Mutating a nanobody against a Filimonas lipocalin-like protein

A tryptophan sits on one of the strands of the target, a lipocalin-like domain-containing protein from Filimonas. The site around it mixes aromatic rings with polar and charged side chains, spread over several strands and a neighbouring loop.

Target sequence: MSVKKRLFTWMGIAAMGSFAFYACSKEEETTNGLEVYSQSVLGRWNVVYQGQFNNTDTTRDTIVGTDADFMDFGKNDTVMSNTILFGEDTSPFTILNVQRFLIGADTVHNASLVSGMLNLYIRQPLTDSTYTQWWVDLKKAD

Starting nanobody: EVQLVESGGGVVQPGGSLRLSCVASRITFDLYFMAWYRQTPGNQRDWLATIFPNGNADYADSVKGRFTVSRDNAKNTVYLQMNSLRPEDTALYYCRDERFDYWGQGTLVTVSS

A model of the two together, with the target as the first chain:
């Protein structure tokens, strides 16, 4: 509540104060939501399924995860992994928003994070309308 | 494994519209990358559209602007709205989870003058 008392310290003041209050409130809400999301990503995840597809090809060779297949998002902003996305790898990561991560130099998309399940994918465009996509289904480790 | 059942096919005149449905059951994971394909006799299945969990979609050039894919996650259902139908859209239409190598039975669309 004392943060709201500090609002009258900004003196709420002026139209810019009102607009700044809205922008500040929105940015704090977004930051808090992303922070909660980022905490949900931290830790070890086991691969359940992984694979690759090309939208011009109908063959699918889905791979069942083994005990050796994982991603481990560390508090030191480093992810260790053994997945179809990167092979054996250790890279810095940044969670840009609830839909996109940077892992090393790669943009990695989050398709879903619900109830200890996480799907990540990388898309590489081939033409304007065709692409290859690598994906991993992850379950949070116990 | 997921089971997929397509429906909504039928006979329609050129310029007409149809809406196809794909209902998924036996789901152990969310439907992530759901797609529509179509097949004419003697040919491979052609990709038409993919929809992602967030509602974003990609389309093949041949259907862009005429077809719209959508989803209702609460009903585990994906839709294909087909407008401005042409005789060359006549085909057996399939939905698919792009992660896995299985198909539904398909639903037949016939566009005839």
């Amino acid at each position: 509540m004392s943060v709201k008392k500090r609002l009258f310290t900004w003196m709420g003041i002026a139209a810019m104060g009102s607009f700044a209050f809205y922008a500040c409130s929105k940015e704090e809400e977004t930051t808090n939501g992303l922070e909660v999301y980022s905490q949900s990503v931290l830790g070890r995840w086991n691969v359940v399924y992984q694979g690759q597809f090309n939208n011009t090809d109908t063959t699918r060779d889905t791979i069942v995860g083994t005990d050796a297949d994982f991603m481990d998002f560390g508090k030191n902003d480093t992810v260790m992994s053994n997945t179809i996305l990167f092979g054996e790898d250790t890279s810095p990561f940044t969670i840009l928003n609830v839909q996109r991560f940077l892992i090393g130099a790669d943009t990695v998309h989050n398709a879903s994070l619900v109830s200890g399940m996480l799907n990540l994918y990388i898309r590489q465009p081939l033409t304007d309308s065709t692409y290859t996509q690598w994906w991993v289904d992850l379950k949070k480790a116990d | 494994e997921v089971q997929l059942v397509e429906s909504g096919g039928g006979v329609v005149q050129p310029g007409g519209s149809l809406r196809l449905s794909c209902v998924a059951s036996r789901i152990t994971f969310d439907l992530y990358f759901m797609a529509w394909y179509r097949q004419t006799p003697g040919n491979q299945r052609d990709w038409l559209a993919t929809i992602f969990p967030n509602g974003n979609a990609d389309y093949a050039d041949s259907v862009k602007g005429r077809f719209t894919v959508s989803r209702d996650n609460a009903k585990n259902t994906v839709y294909l709205q087909m407008n401005s139908l042409r005789p060359e859209d006549t085909a057996l239409y399939y939905c698919r989870d792009e992660r896995f190598d299985y198909w539904g039975q398909g639903t037949l669309v016939t566009v005839s003058s």

Nothing here is measured in a lab: the structures are predicted, and each effect is judged from the computed interface. Residues are numbered sequentially along each chain, not by an antibody scheme.

At the start, the binder's CDR1 lies against the strands, with F33 on target W135 and its neighbours. CDR2 meets target Y121, R123 and Y131, while CDR3 reaches target D137 and the loop around R60. Each candidate is made from the working design, the best so far, and compared with it.

The first candidate is D58I, in CDR2. Its predicted effect is to weaken binding greatly. Binder D58 forms a salt bridge with target R123, and with isoleucine there the nanobody cannot be placed reliably. A hydrocarbon side chain presumably leaves the arginine without the partner it needs.

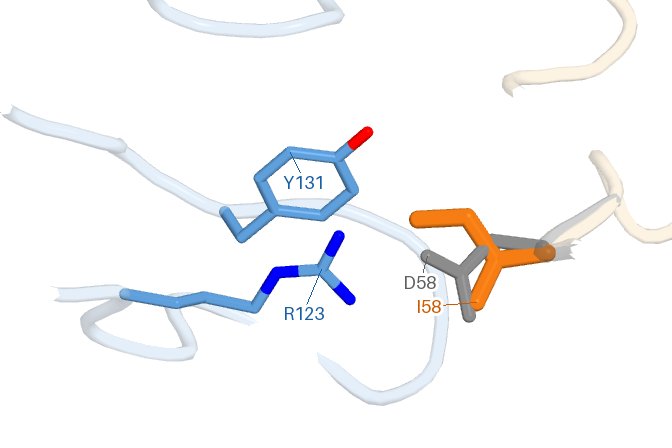
D58I laid onto the earlier pose, with the old side chain gray, the new one orange and target R123 and Y131 blue. Here and below, any dashes link polar atoms that lie close in one sampled model; a bond that most other predictions lack is treated as absent in the text.

The R96Q variant, in CDR3, is expected to be far less able to bind. Binder R96 hydrogen-bonds to the backbone of target T58 and rests against T58 and R60, despite sharing the latter's charge. Glutamine hydrogen-bonds to R60 instead, but the pose shifts, binder E98 loses its salt bridge to R60 and binder F33 leaves target W135. Removing an apparent repulsion can cost useful contacts elsewhere.

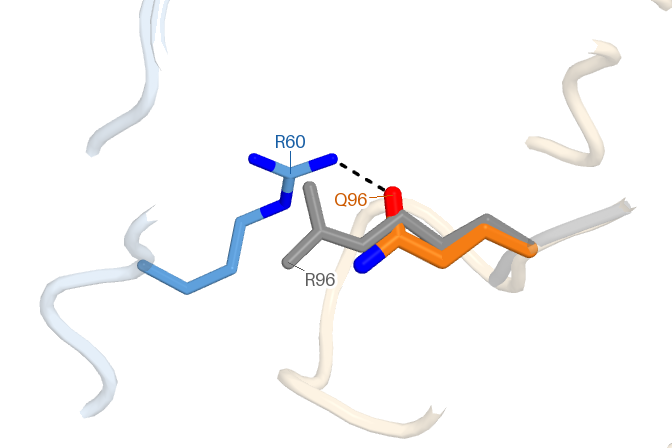
R96Q beside target R60, with the old binder laid onto the new pose.

R96Y binds worse, according to the model. The tyrosine ring lies against target F53 and T58 but lacks arginine's hydrogen bond to the backbone. Although binder E98 gains a salt bridge to target R123, binder F29 comes away from target V48, Y49 and M117, which may outweigh the gain.

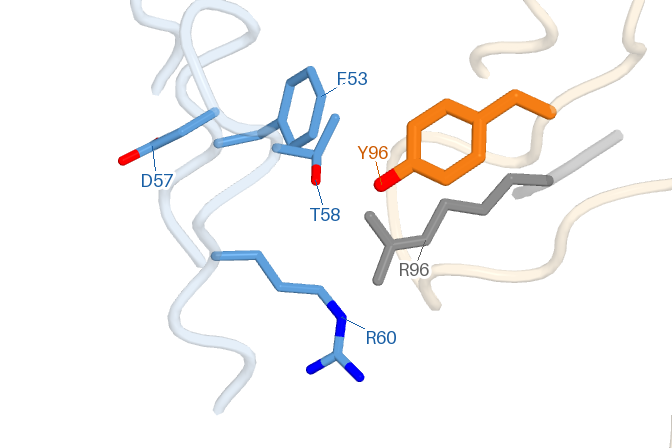
R96Y with target F53, D57, T58 and R60.

What F33T in CDR1 and T50S and F52S in CDR2 do together is weaken predicted binding sharply. In the working design, F33 contacts target A111, N119, Y121 and W135, T50 hydrogen-bonds to target Y131, and F52 leans on target Y121 and R123. No dependable pose emerges with the small polar replacements. Losing two rings is a likely cause, though the mutations cannot be judged separately.

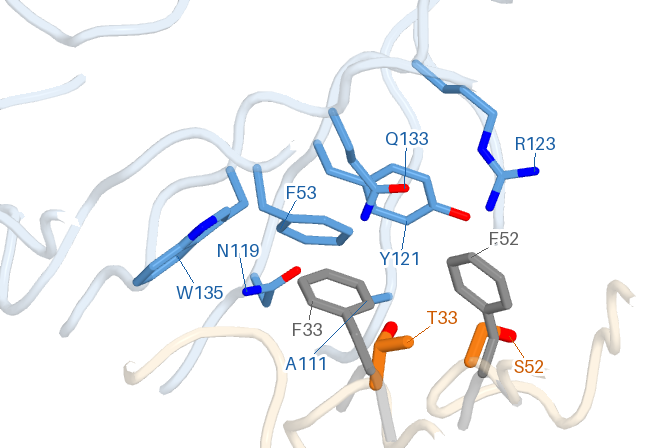
F33T and F52S laid onto the earlier pose, near target A111, N119, Y121, R123 and W135.

F33P is predicted to leave the binder less able to bind. Of phenylalanine's partners, proline keeps only target A111, apparently being too short to reach the aromatic residues. The nanobody shifts, picking up a contact between its D61 and target D128 while its F29 loses target V48, Y49 and M117.

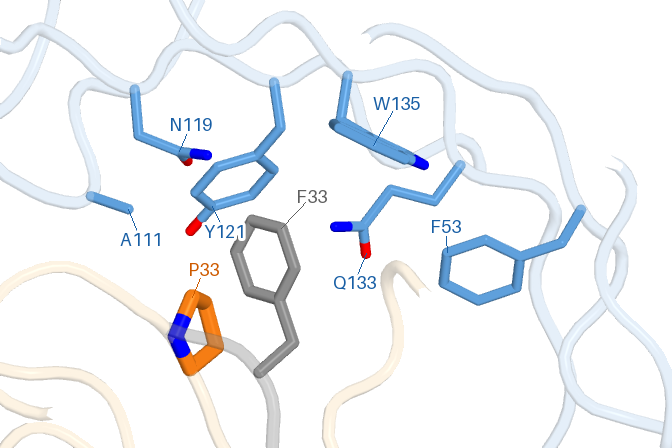
F33P with target A111, N119, Y121 and W135.

The candidate combining D58N, R96Q and R99Y binds far worse in the prediction. Binder R99, in CDR3, normally lies on target W135, forms a salt bridge with D137 and makes a backbone hydrogen bond to T62. The variant neutralises the binder's partners for both target R123 and D137, and has no convincing pose. R96Q is already very damaging alone, so the share of the other two is unclear.

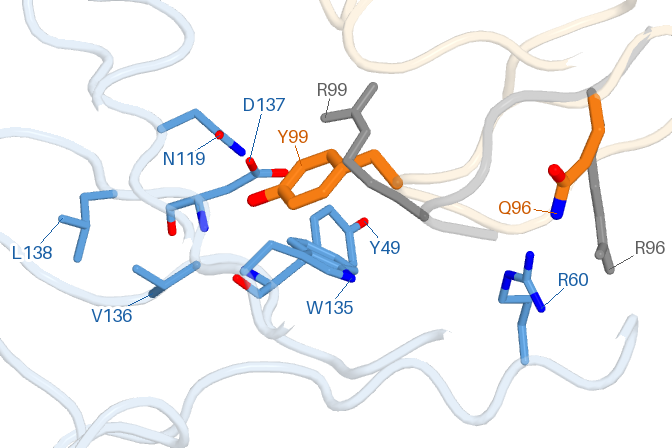
R99Y and R96Q laid onto the earlier pose, near target Y49, R60, W135 and D137.

The computed effect of R99M alone is to weaken binding severely. Methionine is long and flexible like arginine, but it cannot pair with target D137, and the model settles on no clear placement. A greasy chain beside target W135 seems not to be enough.

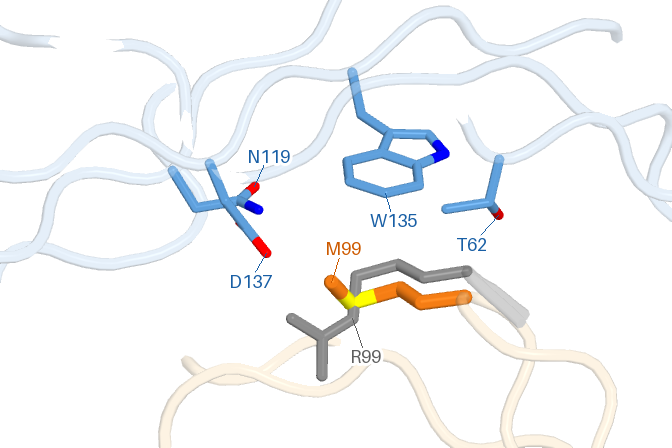
R99M with target T62, N119, W135 and D137.

F29L, F52Q and E98M, one in each CDR, are expected to leave the binder much less able to bind. They remove the ring on target V48, Y49 and M117, the ring on target Y121 and R123, and the acid that pairs with target R60. The resulting pose is too uncertain to read, and any of these losses could be responsible.

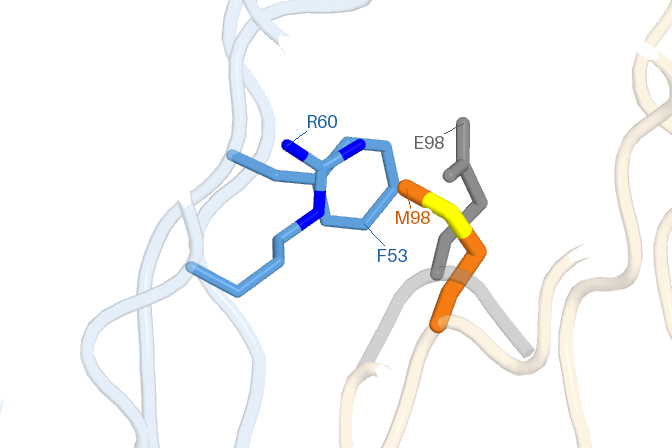
E98M laid onto the earlier pose, beside target F53 and R60.

With D30Y in CDR1, Y59V in CDR2 and R96H in CDR3, modelled binding is worse. Binder position 30 only grazes the target before and after, and valine gives up a faint contact with target S129. Histidine merely brushes target F53 and R60, without the bond to T58. The pose moves, and binder framework residue Y37 loses its hydrogen bond to R60. Position 96 is a plausible culprit, but it is not isolated here.

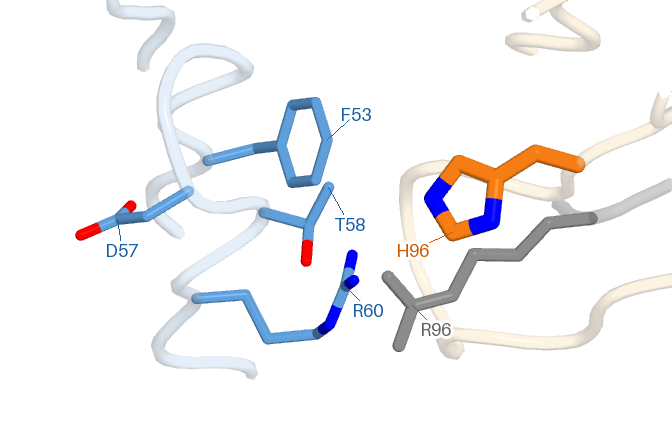
R96H with target F53, D57, T58 and R60.

What T50E does to predicted binding is leave it about as is. Glutamate keeps the hydrogen bond to target Y131 and adds a salt bridge to R123, while binder Y32 loses touch with target D137. Since R123 already pairs with binder D58, a second acid may add little. The working design keeps T50.

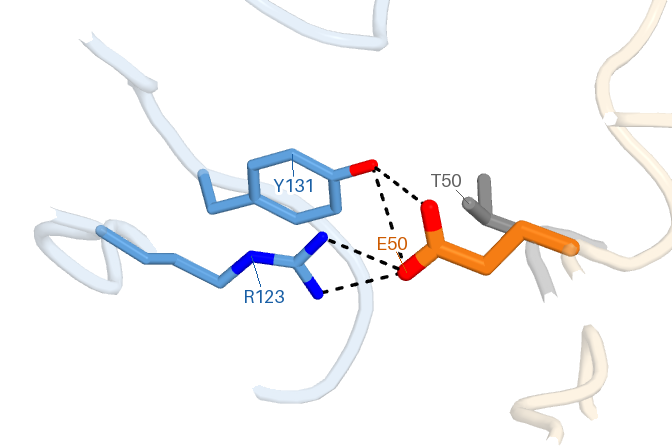
T50E with target R123 and Y131.

The variant carrying D58S, R99P and D101E is predicted to be far less able to bind. Serine and proline cannot form the salt bridges to target R123 and D137, and proline also constrains the CDR3 backbone near target T62. D101E lengthens an acid that rests on target R60. With no trustworthy pose, these effects cannot be untangled.

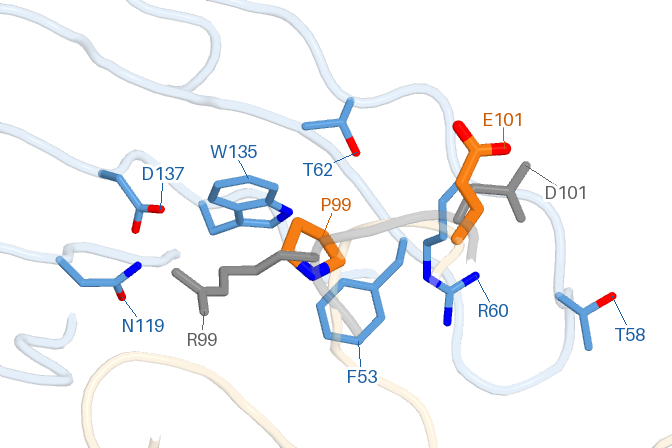
R99P and D101E laid onto the earlier pose, near target R60, T62, W135 and D137.

Y32D, in CDR1, binds about equally in the model. Tyrosine lies against target S112, N119 and D137, whereas aspartate makes no lasting contact. Binder T50 gains a hydrogen bond to target R123 and binder N54 a backbone bond to target A111, while binder F29 loses some packing. The ring looks dispensable, but the mutation is not kept.

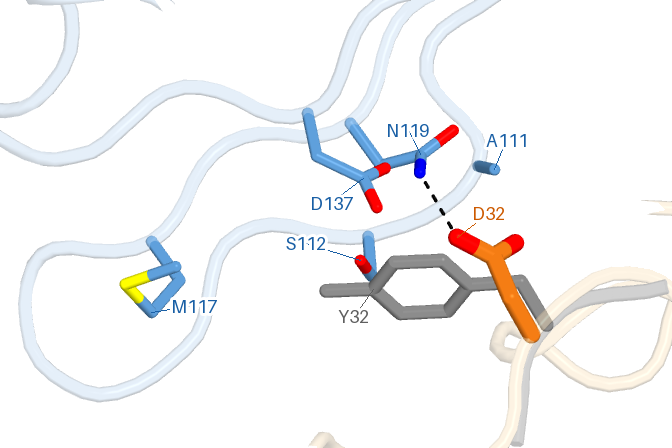
Y32D with target S112, N119 and D137 among the surrounding residues.

The expected effect of D58W is to weaken binding greatly. Tryptophan could in principle stack against an arginine, yet no reliable complex appears once the salt bridge to target R123 is gone. As with isoleucine, bulk seems a poor substitute for the acid.

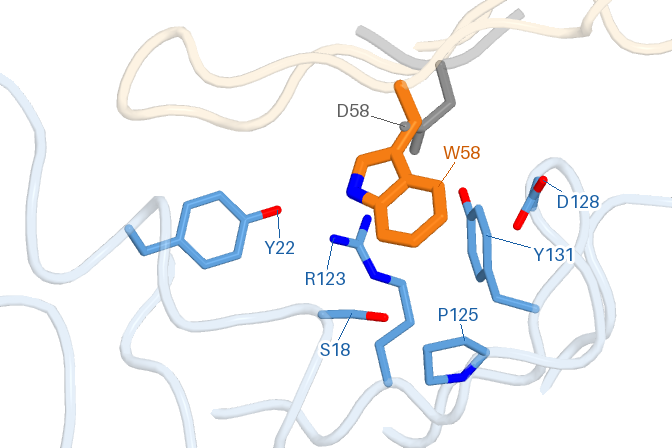
D58W near target R123, P125, D128 and Y131.

F33D is computed to leave the binder far less able to bind. It puts a short, charged group where a ring covered target A111, Y121 and W135, and the model finds no firm pose. The cost of burying a carboxylate may explain why it fares worse than nonpolar proline.

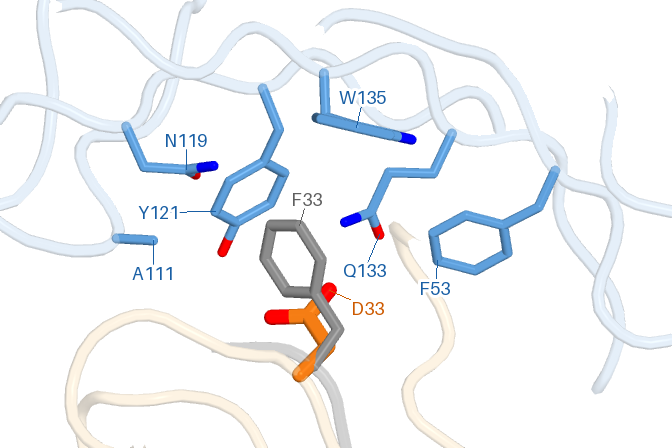
F33D laid onto the earlier pose, near target A111, N119, Y121 and W135.

R99H binds worse, the prediction suggests. Histidine retains the backbone hydrogen bond to target T62 and the contact with W135, but the salt bridge to D137 disappears, and binder Y32 slips off target N119 and D137. Taken with R99M, this points to the positive charge as important, with a flat polar ring perhaps preserving part of the fit.

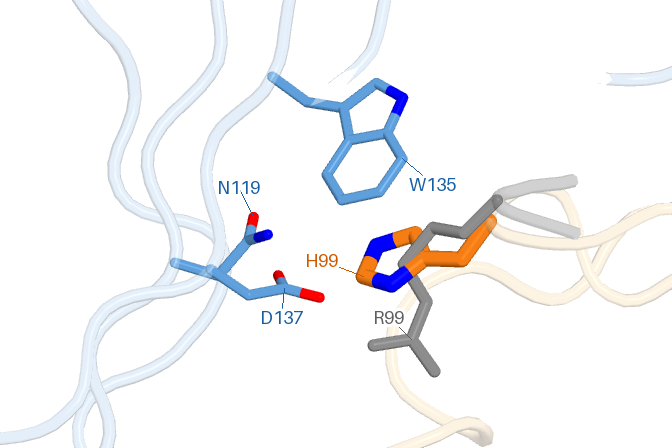
R99H with target N119, W135 and D137.

What R96K does to predicted binding is strengthen it. Lysine still lies against target R60, although it gives up arginine's contacts with T58. Elsewhere, binder Y37 gains target N55, binder T50 switches its hydrogen bond from target Y131 to R123, and binder F52 leaves R123. Unlike glutamine, tyrosine or histidine, lysine stays reliably positive, and its smaller tip may let the interface settle, though the local contacts do not explain a preference for charge. R96K enters the working design.

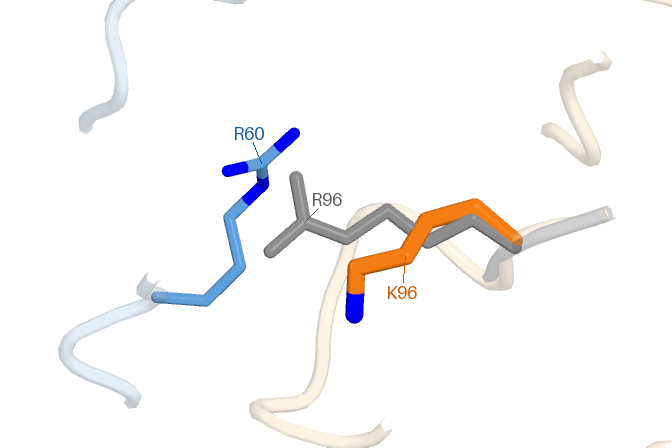
R96K beside target R60, with the old binder laid onto the new pose.

Y32P, added to R96K, is expected to leave the binder better able to bind. Proline touches only target N119, dropping tyrosine's contacts with S112 and D137, so the contacts alone do not account for the gain. Proline restricts the backbone and may hold CDR1 in a suitable shape. It is carried forward.

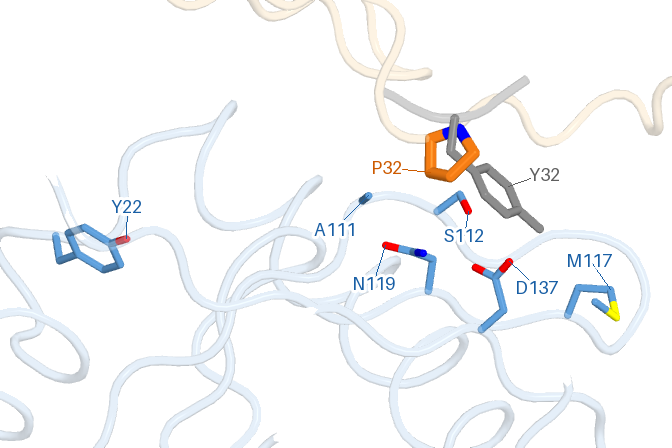
Y32P near target S112, M117, N119 and D137.

With T50W, P53N and N54D in CDR2, on top of R96K and Y32P, the nanobody is predicted to bind better. Binder W50 trades threonine's contact with target R123 for a broad patch of target F53, N54, N55, Y131 and Q133. Binder N53 hydrogen-bonds to the backbone of target A111, where proline simply rested on A111 and S112. Binder D54 hydrogen-bonds to target Y121 and makes a backbone bond with Q99, which asparagine hardly reached.

The pose also shifts. Binder F29 gains a backbone bond to target S112, binder F33 exchanges target A111 for F53, and binder W47 leaves target S129 and Y131. Wider aromatic packing and the new polar bonds may both help, but no single mutation can take the credit. All three are kept.

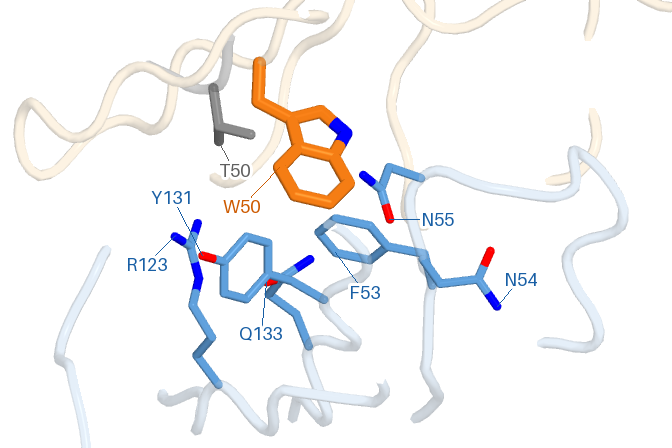
T50W with target F53, N54, N55, R123, Y131 and Q133.

The best design overall carries Y32P, T50W, P53N, N54D and R96K. It is predicted to bind far better than the start, with a confidently modelled interface.

Final nanobody: EVQLVESGGGVVQPGGSLRLSCVASRITFDLPFMAWYRQTPGNQRDWLAWIFNDGNADYADSVKGRFTVSRDNAKNTVYLQMNSLRPEDTALYYCKDERFDYWGQGTLVTVSS

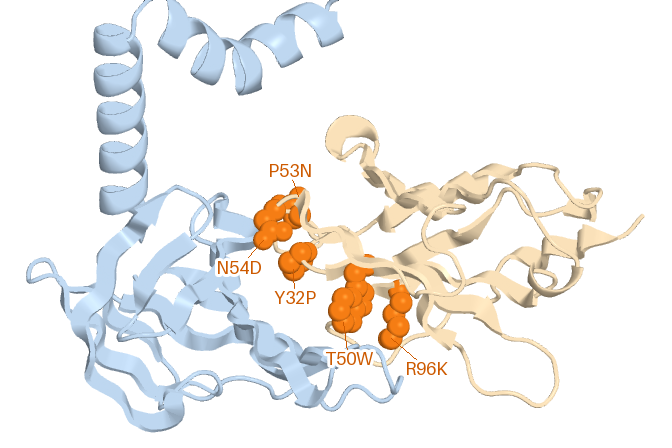
The whole final complex, with the target pale blue, the binder pale orange and side chains that differ from the start as orange spheres.

The predictions favor a binder that covers this target's aromatic strands and pairs with the charges around them. On the binder, that means an acid at 58 for target R123, arginine at 99 for target D137 and W135, and phenylalanine at 33 for target Y121 and W135. Binder E98, paired with target R60, and the rings of F29 and F52 also stay in the interface, though they are only mutated in combinations. Lysine is preferred at 96 and proline at 32, and W50, N53 and D54 are favored as a set. The changes to avoid are hydrophobic residues at 58, loss of the positive charge at 96 or 99, and small or charged side chains at 33.